Target, a DUF6894 domain-containing protein from Bradyrhizobium: MARFYFNLAGKQNVDDPGGLAFEDELQAFRAAERLAKDLASAQPLLRGTTCVVVTRRDRGEAYYVGV

Starting antibody Fv: VH: QVQLVQSGAEVKKPGASVKVSCKAFGYTYDFSYNHWVRQAPGQGLEWVGWIHSTFPITKYAQKFQGRVTMTRDTSISTAYMELSRLRSDDTAVYYCAREVLAYPGGTLDVWGQGTMVTVSS VL: DIQMTQSPSSVSASVGDRVTIACRASQDIGFELNWYQQRPGKAPQLLIYAASRLHSGVPSRFSGSGSGTDFTLTINSLQPEDFATYYCQQDKSSTWTFGGGTKLEIK

Computed backbone of the complex, before any changes:
């Protein structure tokens, strides 16, 4: 289990203060894809201008999912 | 352990509004989608909608579109559901529930105790 | 909306029996079907997700099967605590729906 953070970056910038625990990066990436889809549906102006950025505080890597 | 505690029972007249609260306890910030599900006396479960814990985005069942508003106060880890223009068939227990994001698909693993809302004519 | 139809609406059974409860979706939902147990006076509890996968802590006497439109929940060797109402729920659509429930009563 590791804690992953789901931030917005681009036209709208929002930091995730709490994150969520997942067993691995694949589960976290699937959650980010779900969130990106929900954001795109709810706020269409974010499409093509904003990403969900998935991070772990114990690693330097970031993964990007386009809204 | 995550726990959801809801506000107390409400009695309303037709045409009024009701606002039910759902406070999350346990690990902060791991509550991402808050769902509302209602159950009329002796009846089945009916999904009302969800609000995201971090972002102000919502999804409502079509039946409730225009009458339901879901909000959240992140400073106190509390979600709210407001239902307006109440009628007698809105009498139900209203549950809040947390979605399990680690599972594929969407499932509700943690439920509040329920809030009875009675709309008396 | 995707309509979920459960059958039977109620069933009477004895401790030790095997019970099968059906759930039918109005359109193909793949494996995106979940099962909940609700004991009288209590909030629902998750039993099964993704049609056949047991939620953590659920006894192995519970099993789920099916895909597409036809799904079943099976309880092997009923225990006294299994007398409850069971609901299916689809998550294929962004608008979730529940079945009407199946009440399992002790004979």
């Amino acid at each position: 289990m590791a804690r992953f953070y789901f931030n917005l970056a681009g036209k709208q910038n929002v930091d995730d203060p709490g994150g969520l625990a997942f067993e691995d990066e694949l589960q976290a990436f699937r959650a980010a894809e779900r969130l990106a889809k929900d954001l795109a549906s709810a706020q269409p102006l974010l499409r093509g201008t904003t990403c969900v950025v998935v991070t772990r505080r114990d690693r330097g890597e970031a993964y990007y999912v386009g809204v | 352990q995550v726990q959801l505690v809801q506000s107390g029972a409400e009695v309303k007249k037709p045409g009024a509004s009701v606002k039910v609260s759902c406070k999350a306890f346990g690990y902060t910030y791991d509550f991402s989608y808050n769902h509302w599900v209602r159950q009329a006396p002796g009846q089945g479960l009916e999904w009302v909608g969800w609000i995201h814990s971090t972002f102000p985005i919502t999804k409502y069942a079509q039946k409730f579109q225009g009458r339901v508003t879901m909000t959240r106060d992140t400073s106190i880890s509390t979600a709210y559901m407001e239902l307006s223009r109440l009628r007698s068939d809105d009498t139900a227990v209203y549950y809040c529930a947390r979605e399990v994001l680690a599972y594929p698909g969407g499932t509700l693993d943690v439920w509040g105790q329920g809030t009875m809302v009675t709309v008396s004519s | 909306d995707i309509q979920m139809t459960q059958s039977p609406s109620s069933v009477s059974a004895s401790v030790g029996d095997r019970v099968t409860i059906a759930c039918r979706a109005s359109q193909d939902i793949g494996f995106e079907l979940n099962w909940y147990q609700q004991r009288p006076g209590k909030a629902p509890q998750l039993l099964i997700y993704a049609a056949s996968r047991l939620h953590s802590g659920v006894p192995s006497r519970f099993s789920g099967s099916g895909s597409g439109t036809d799904f079943t929940l099976t309880i092997n060797s009923l225990q006294p605590e299994d007398f409850a109402t069971y609901y299916c729920q689809q998550d294929k659509s962004s608008t979730w729906t529940f079945g009407g429930g199946t009440k399992l009563e002790i004979k």

The site combines a helical face bearing charged R34 and D38, a hydrophobic patch including F6, L8, L20, L35 and L39, and a loop from V14 to G19. Antibody residues are marked heavy or light, and all others are the target's. Numbering runs sequentially along each chain. Every structure and binding outcome here is computed, not measured.

## Candidate 1

Heavy Y33, in CDR-H1, lies against R34 and D38 and hydrogen-bonds to D38. What does the swap heavy Y33R do?

Result: Predicted affinity is far lower, and no reliable pose emerges. Arginine could pair with D38, but it probably suffers from neighboring R34's positive charge and the loss of the ring.

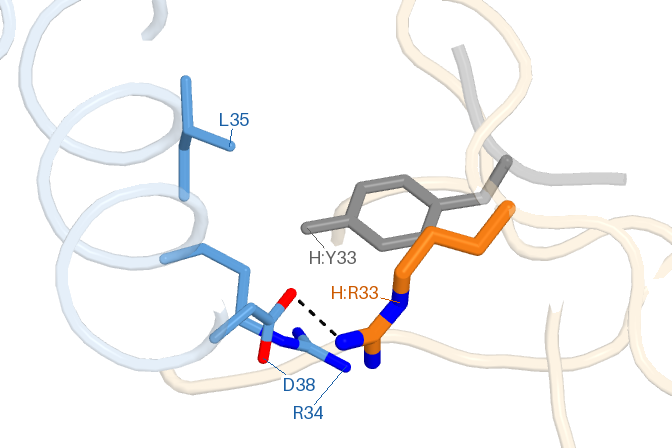
Heavy Y33R near R34, L35 and D38, with the old side chain gray, the new one orange and target residues blue. Dashes in these pictures mark polar contacts in a single prediction; the description keeps to bonds found in a majority of the models.

## Candidate 2

Heavy E99, in CDR-H3, forms a salt bridge with R34. How does heavy E99G fare?

Result: It ranks lower than the start, with an uncertain pose. Glycine cannot form the bridge, which suggests that the charge pair matters.

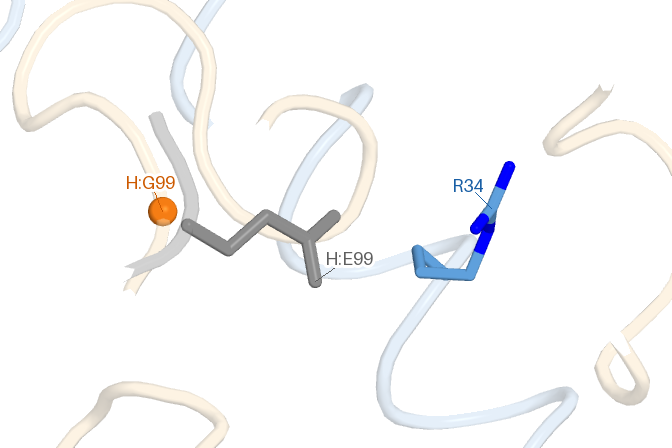
Heavy E99G beside R34.

## Candidate 3

Heavy D30 grazes R3, G19 and L20, while heavy I57, in CDR-H2, rests on D38, L39 and A42. What follows from heavy D30L with heavy I57V?

Result: The calculation disfavors the pair. It yields no dependable pose, and neither swap can be singled out.

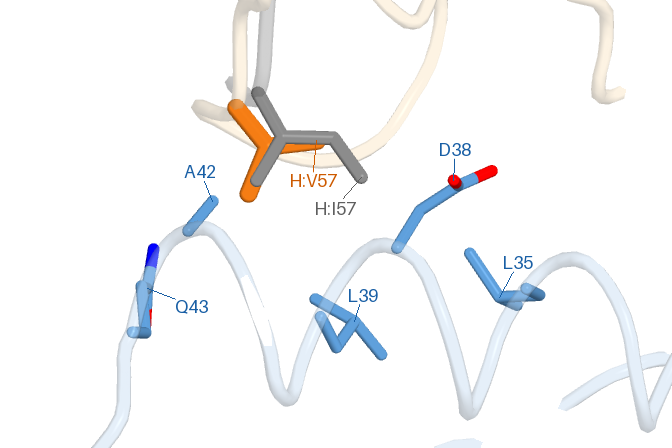
Heavy I57V near D38, L39 and A42.

## Candidate 4

Heavy Y29, in CDR-H1, brushes G18, G19 and L20. What if heavy I57V comes with heavy Y29F instead?

Result: This ranks lower than the start. Heavy F29 has no persistent contact, heavy V57 keeps L39 and A42 but loses D38, and heavy F31 gains D16. Either swap could be responsible.

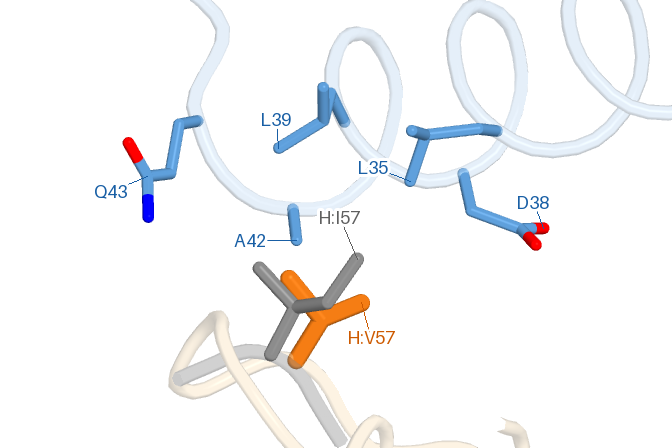
Heavy I57V with D38, L39, A42 and Q43.

## Candidate 5

In CDR-H3, heavy E99 pairs with R34 and heavy G106 makes no lasting contact. How do heavy E99D and heavy G106A perform together?

Result: Predicted affinity is far higher, making this the best design so far. Heavy D99 keeps the salt bridge, and heavy A106 settles against R34. The pose shifts: heavy F31 gains F6, D16 and L20, while heavy H52 leaves L35 and heavy I57 leaves D38. The shorter acid and added methyl may seat R34 more snugly, though their separate contributions are unknown. Both carry forward.

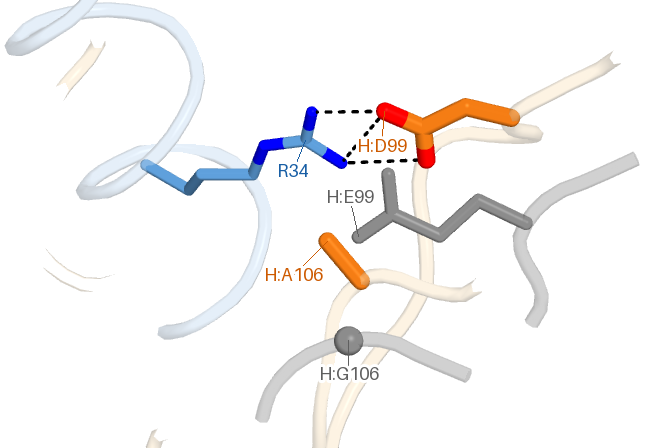
Heavy E99D and heavy G106A around R34.

## Candidate 6

Heavy T28 has no stable contact, while heavy F55, in CDR-H2, nestles among L8, V14, L35 and L39. What comes of heavy T28N plus heavy F55Y?

Result: The pair ranks far lower than the best design so far. Heavy Y55 hydrogen-bonds to the F6 backbone but loses L39, and heavy N28 grazes G19. Heavy Y29, heavy F31 and heavy L101 lose P17, L35 and F6 respectively, so lost packing may outweigh the new bond.

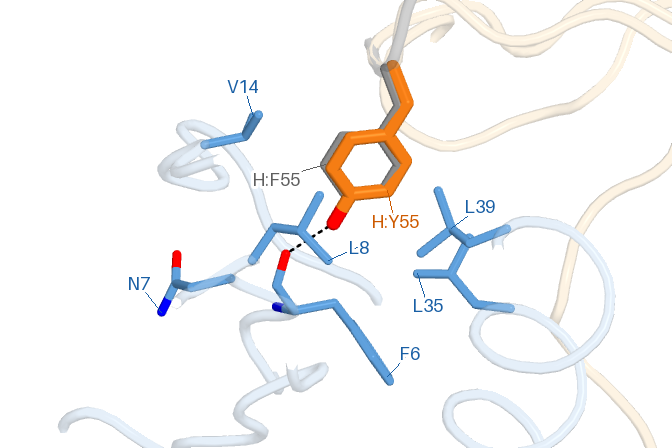
Heavy F55Y among F6, L8, V14, L35 and L39.

## Candidate 7

Heavy A106 touches R34, and light S94, in CDR-L3, hydrogen-bonds to D38. What happens with heavy A106Y and light S94H?

Result: They are strongly disfavored by the calculation, which finds no convincing pose. Both put rings in place of small side chains, so crowding at the helix is plausible.

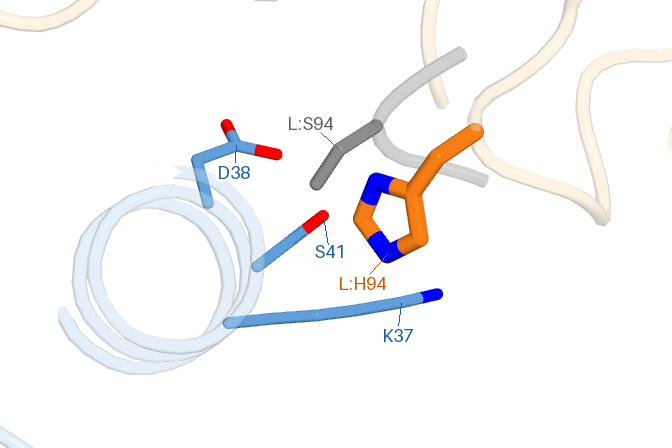
Light S94H near K37, D38 and S41.

## Candidate 8

Heavy F31 covers F6, D16, L20 and L35, and heavy Y103, in CDR-H3, lies along Q27, R30 and A31. Where do heavy F31G and heavy Y103R leave the design?

Result: Predicted affinity is lower. Heavy G31 only skims L20, heavy R103 holds no contact, and heavy F55 and heavy L101 lose some packing. Removing both rings probably leaves less hydrophobic surface buried.

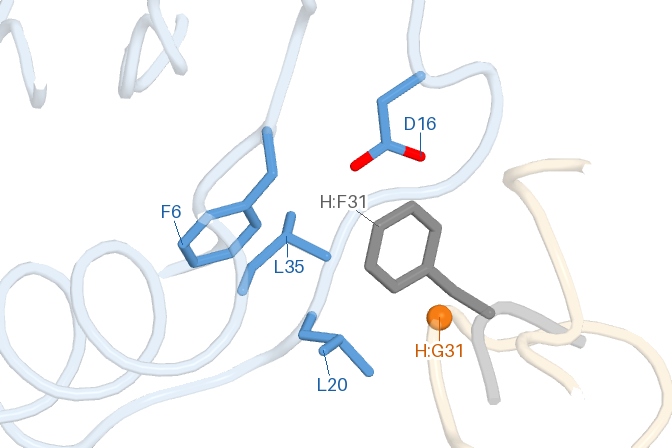
Heavy F31G with F6, D16, L20 and L35.

## Candidate 9

Heavy I57 now meets L39, A42 and Q43, while heavy L101, in CDR-H3, spans F6, L20, A31, R34 and L35. How does heavy I57A with heavy L101I compare?

Result: It ranks lower. Heavy A57 merely brushes its neighbors, heavy I101 retains only A31 and R34, and heavy Y29 loses P17. Alanine may be too short, and isoleucine's earlier branch may fit the patch poorly.

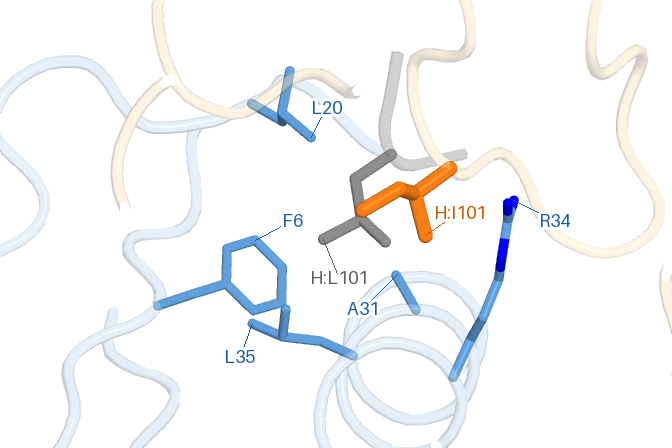
Heavy L101I among F6, L20, A31, R34 and L35.

## Candidate 10

Heavy W50, in CDR-H2, leans on D38, and heavy D99 pairs with R34. What do heavy W50Y and heavy D99Q bring?

Result: Predicted affinity is far lower, and the pose is unresolved. Neutral glutamine cannot form a salt bridge, echoing candidate 2, although the smaller ring may also contribute.

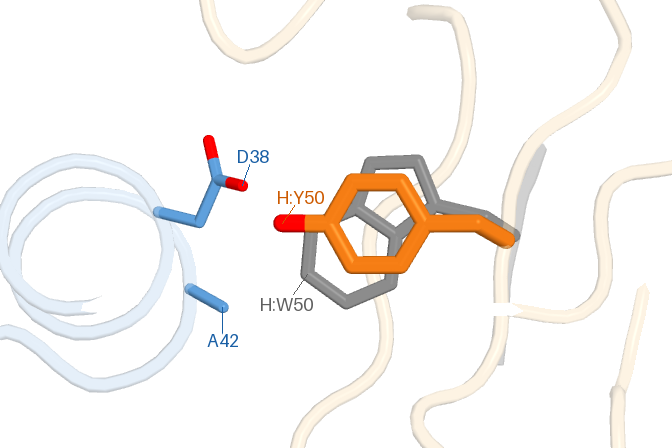
Heavy W50Y beside D38 and A42.

## Candidate 11

Heavy I57 contacts L39, A42 and Q43. What does heavy I57V do alone?

Result: The calculation favors it, and it carries forward in the best design so far. Heavy V57 keeps L39 and Q43, heavy Y29 gains G19, heavy K59 gains S41, and heavy L101 loses R34. A modest trim may let neighbors settle closer. Candidates 3 and 4 had this swap with other changes and before the pose shifted, which may explain the difference.

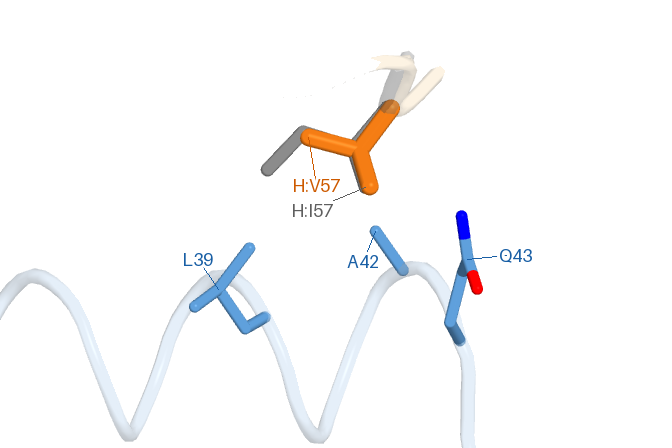
Heavy I57V against L39, A42 and Q43.

## Candidate 12

Heavy F55 still sits among L8, V14, L35 and L39. How does heavy F55Y fare by itself?

Result: Predicted affinity is essentially unchanged, and the swap is not kept. Heavy Y55 preserves that packing and hydrogen-bonds to the F6 backbone, while heavy Y29 loses G19. The bond may only repay the cost of burying a hydroxyl.

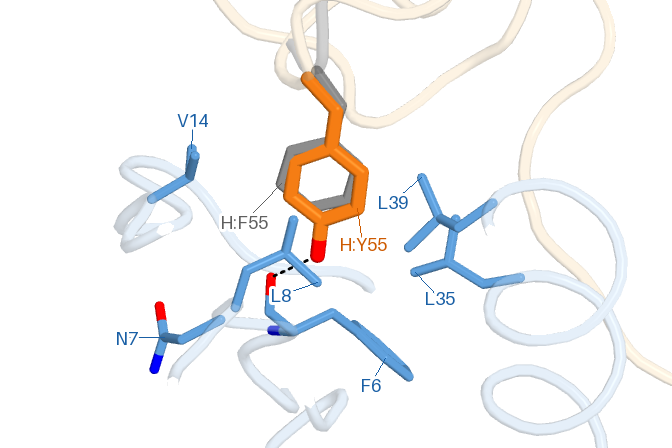
Heavy F55Y with F6, L8, V14, L35 and L39.

## Candidate 13

Heavy T28 lacks a lasting contact, and heavy F55 occupies its hydrophobic patch. What do heavy T28N and heavy F55Y do with heavy V57 present?

Result: The candidate ranks lower. Heavy Y55 behaves as in candidate 12, and heavy N28 finds no partner, but heavy Y29 loses its hydrogen bond to D16 and its packing against P17 and G18. The comparison points toward heavy T28N.

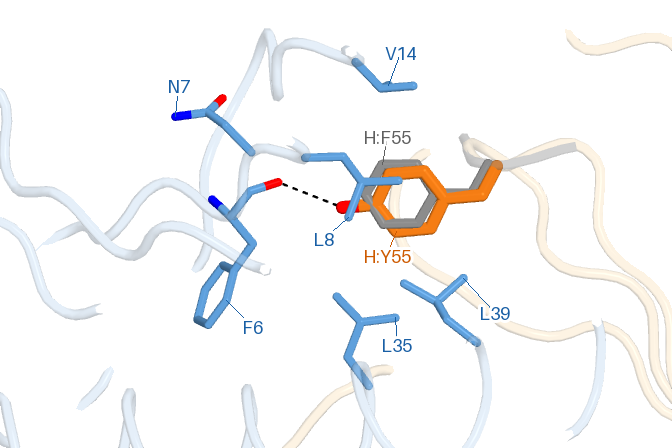
Heavy F55Y near F6, L8, V14, L35 and L39.

## Candidate 14

Heavy T28, in CDR-H1, has no regular target partner. What is the effect of heavy T28N alone?

Result: It is disfavored by the calculation. Heavy N28 skims G18, and heavy Y29 again loses its hold on D16, P17 and G18. Threonine probably supports the loop shape that positions its neighbor.

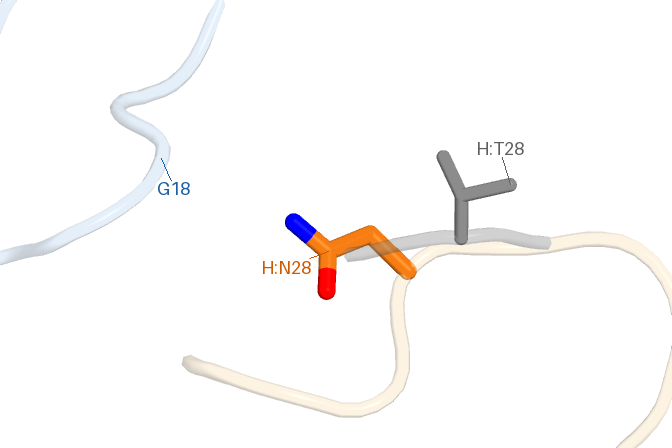
Heavy T28N near G18.

## Candidate 15

Heavy F31 rests on F6, D16, L20 and L35, while heavy A102 grazes F22 and A31. How do heavy F31K and heavy A102V rank?

Result: They rank far lower. Neither new residue keeps a contact, and heavy Y29 loses D16, P17 and G18, although heavy H52 gains L35 and heavy F55 gains F6. Lysine likely suits the hydrophobic patch poorly, but valine may share the blame.

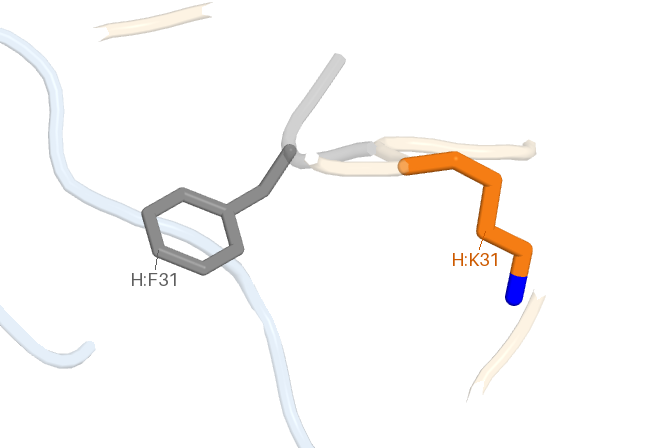
Heavy F31K, with the old binder laid onto the new pose and no target residue close enough to draw.

## Candidate 16

Heavy T54, in CDR-H2, lightly touches V14 and D15. What does heavy T54N change?

Result: Predicted affinity is lower. Heavy N54 brushes V14 and P17, and heavy H52 gains L35, but heavy Y29 loses its D16 bond and G19 contact, and heavy F31 loses L20. This peripheral swap may disturb how CDR-H1 sits.

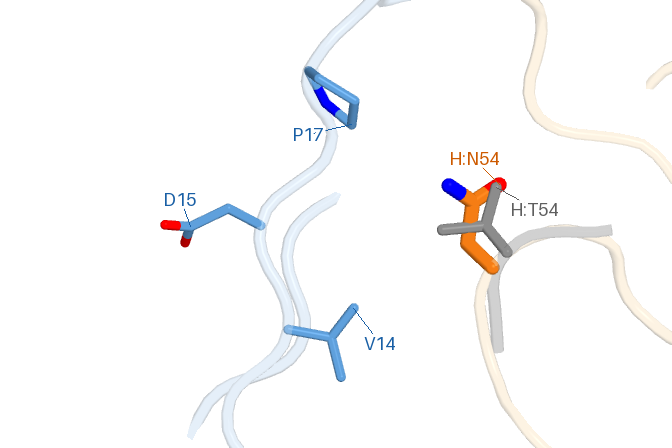
Heavy T54N beside V14, D15 and P17.

## What the target wants

Candidate 11, carrying heavy I57V, heavy E99D and heavy G106A, is the best overall and ranks far higher than the start, with a confidently predicted interface.

Final design: VH: QVQLVQSGAEVKKPGASVKVSCKAFGYTYDFSYNHWVRQAPGQGLEWVGWIHSTFPVTKYAQKFQGRVTMTRDTSISTAYMELSRLRSDDTAVYYCARDVLAYPGATLDVWGQGTMVTVSS VL: DIQMTQSPSSVSASVGDRVTIACRASQDIGFELNWYQQRPGKAPQLLIYAASRLHSGVPSRFSGSGSGTDFTLTINSLQPEDFATYYCQQDKSSTWTFGGGTKLEIK

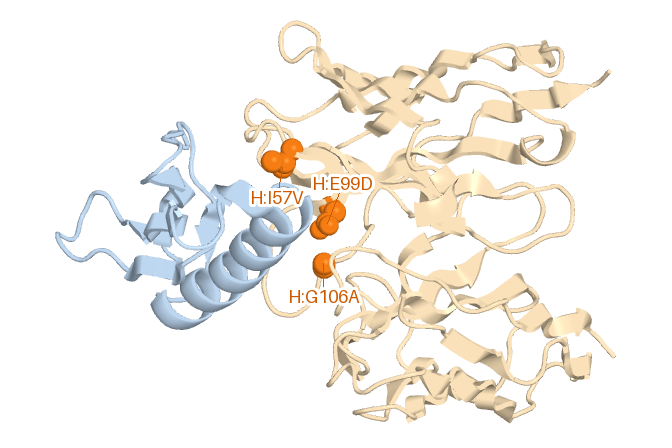
The final complex, with the target pale blue, the binder pale orange and side chains that differ from the start as orange spheres.

The predictions favor an acid at heavy 99 facing R34, best as aspartate together with alanine at heavy 106. Around D38, they favor keeping aromatic heavy Y33 and heavy W50 and small, polar light S94. Heavy F31, heavy F55 and heavy L101 cover the hydrophobic patch, with compact valine at heavy 57 on its edge and tyrosine tolerated at heavy 55. Heavy Y103 lies along the helix, while heavy Y29 holds the target loop, apparently helped by threonines at heavy 28 and heavy 54.

The calculation disfavors candidates that neutralize the acid, trade contact rings for glycine or positive charges, put bulky rings at heavy 106 and light 94 together, or replace either supporting threonine with asparagine.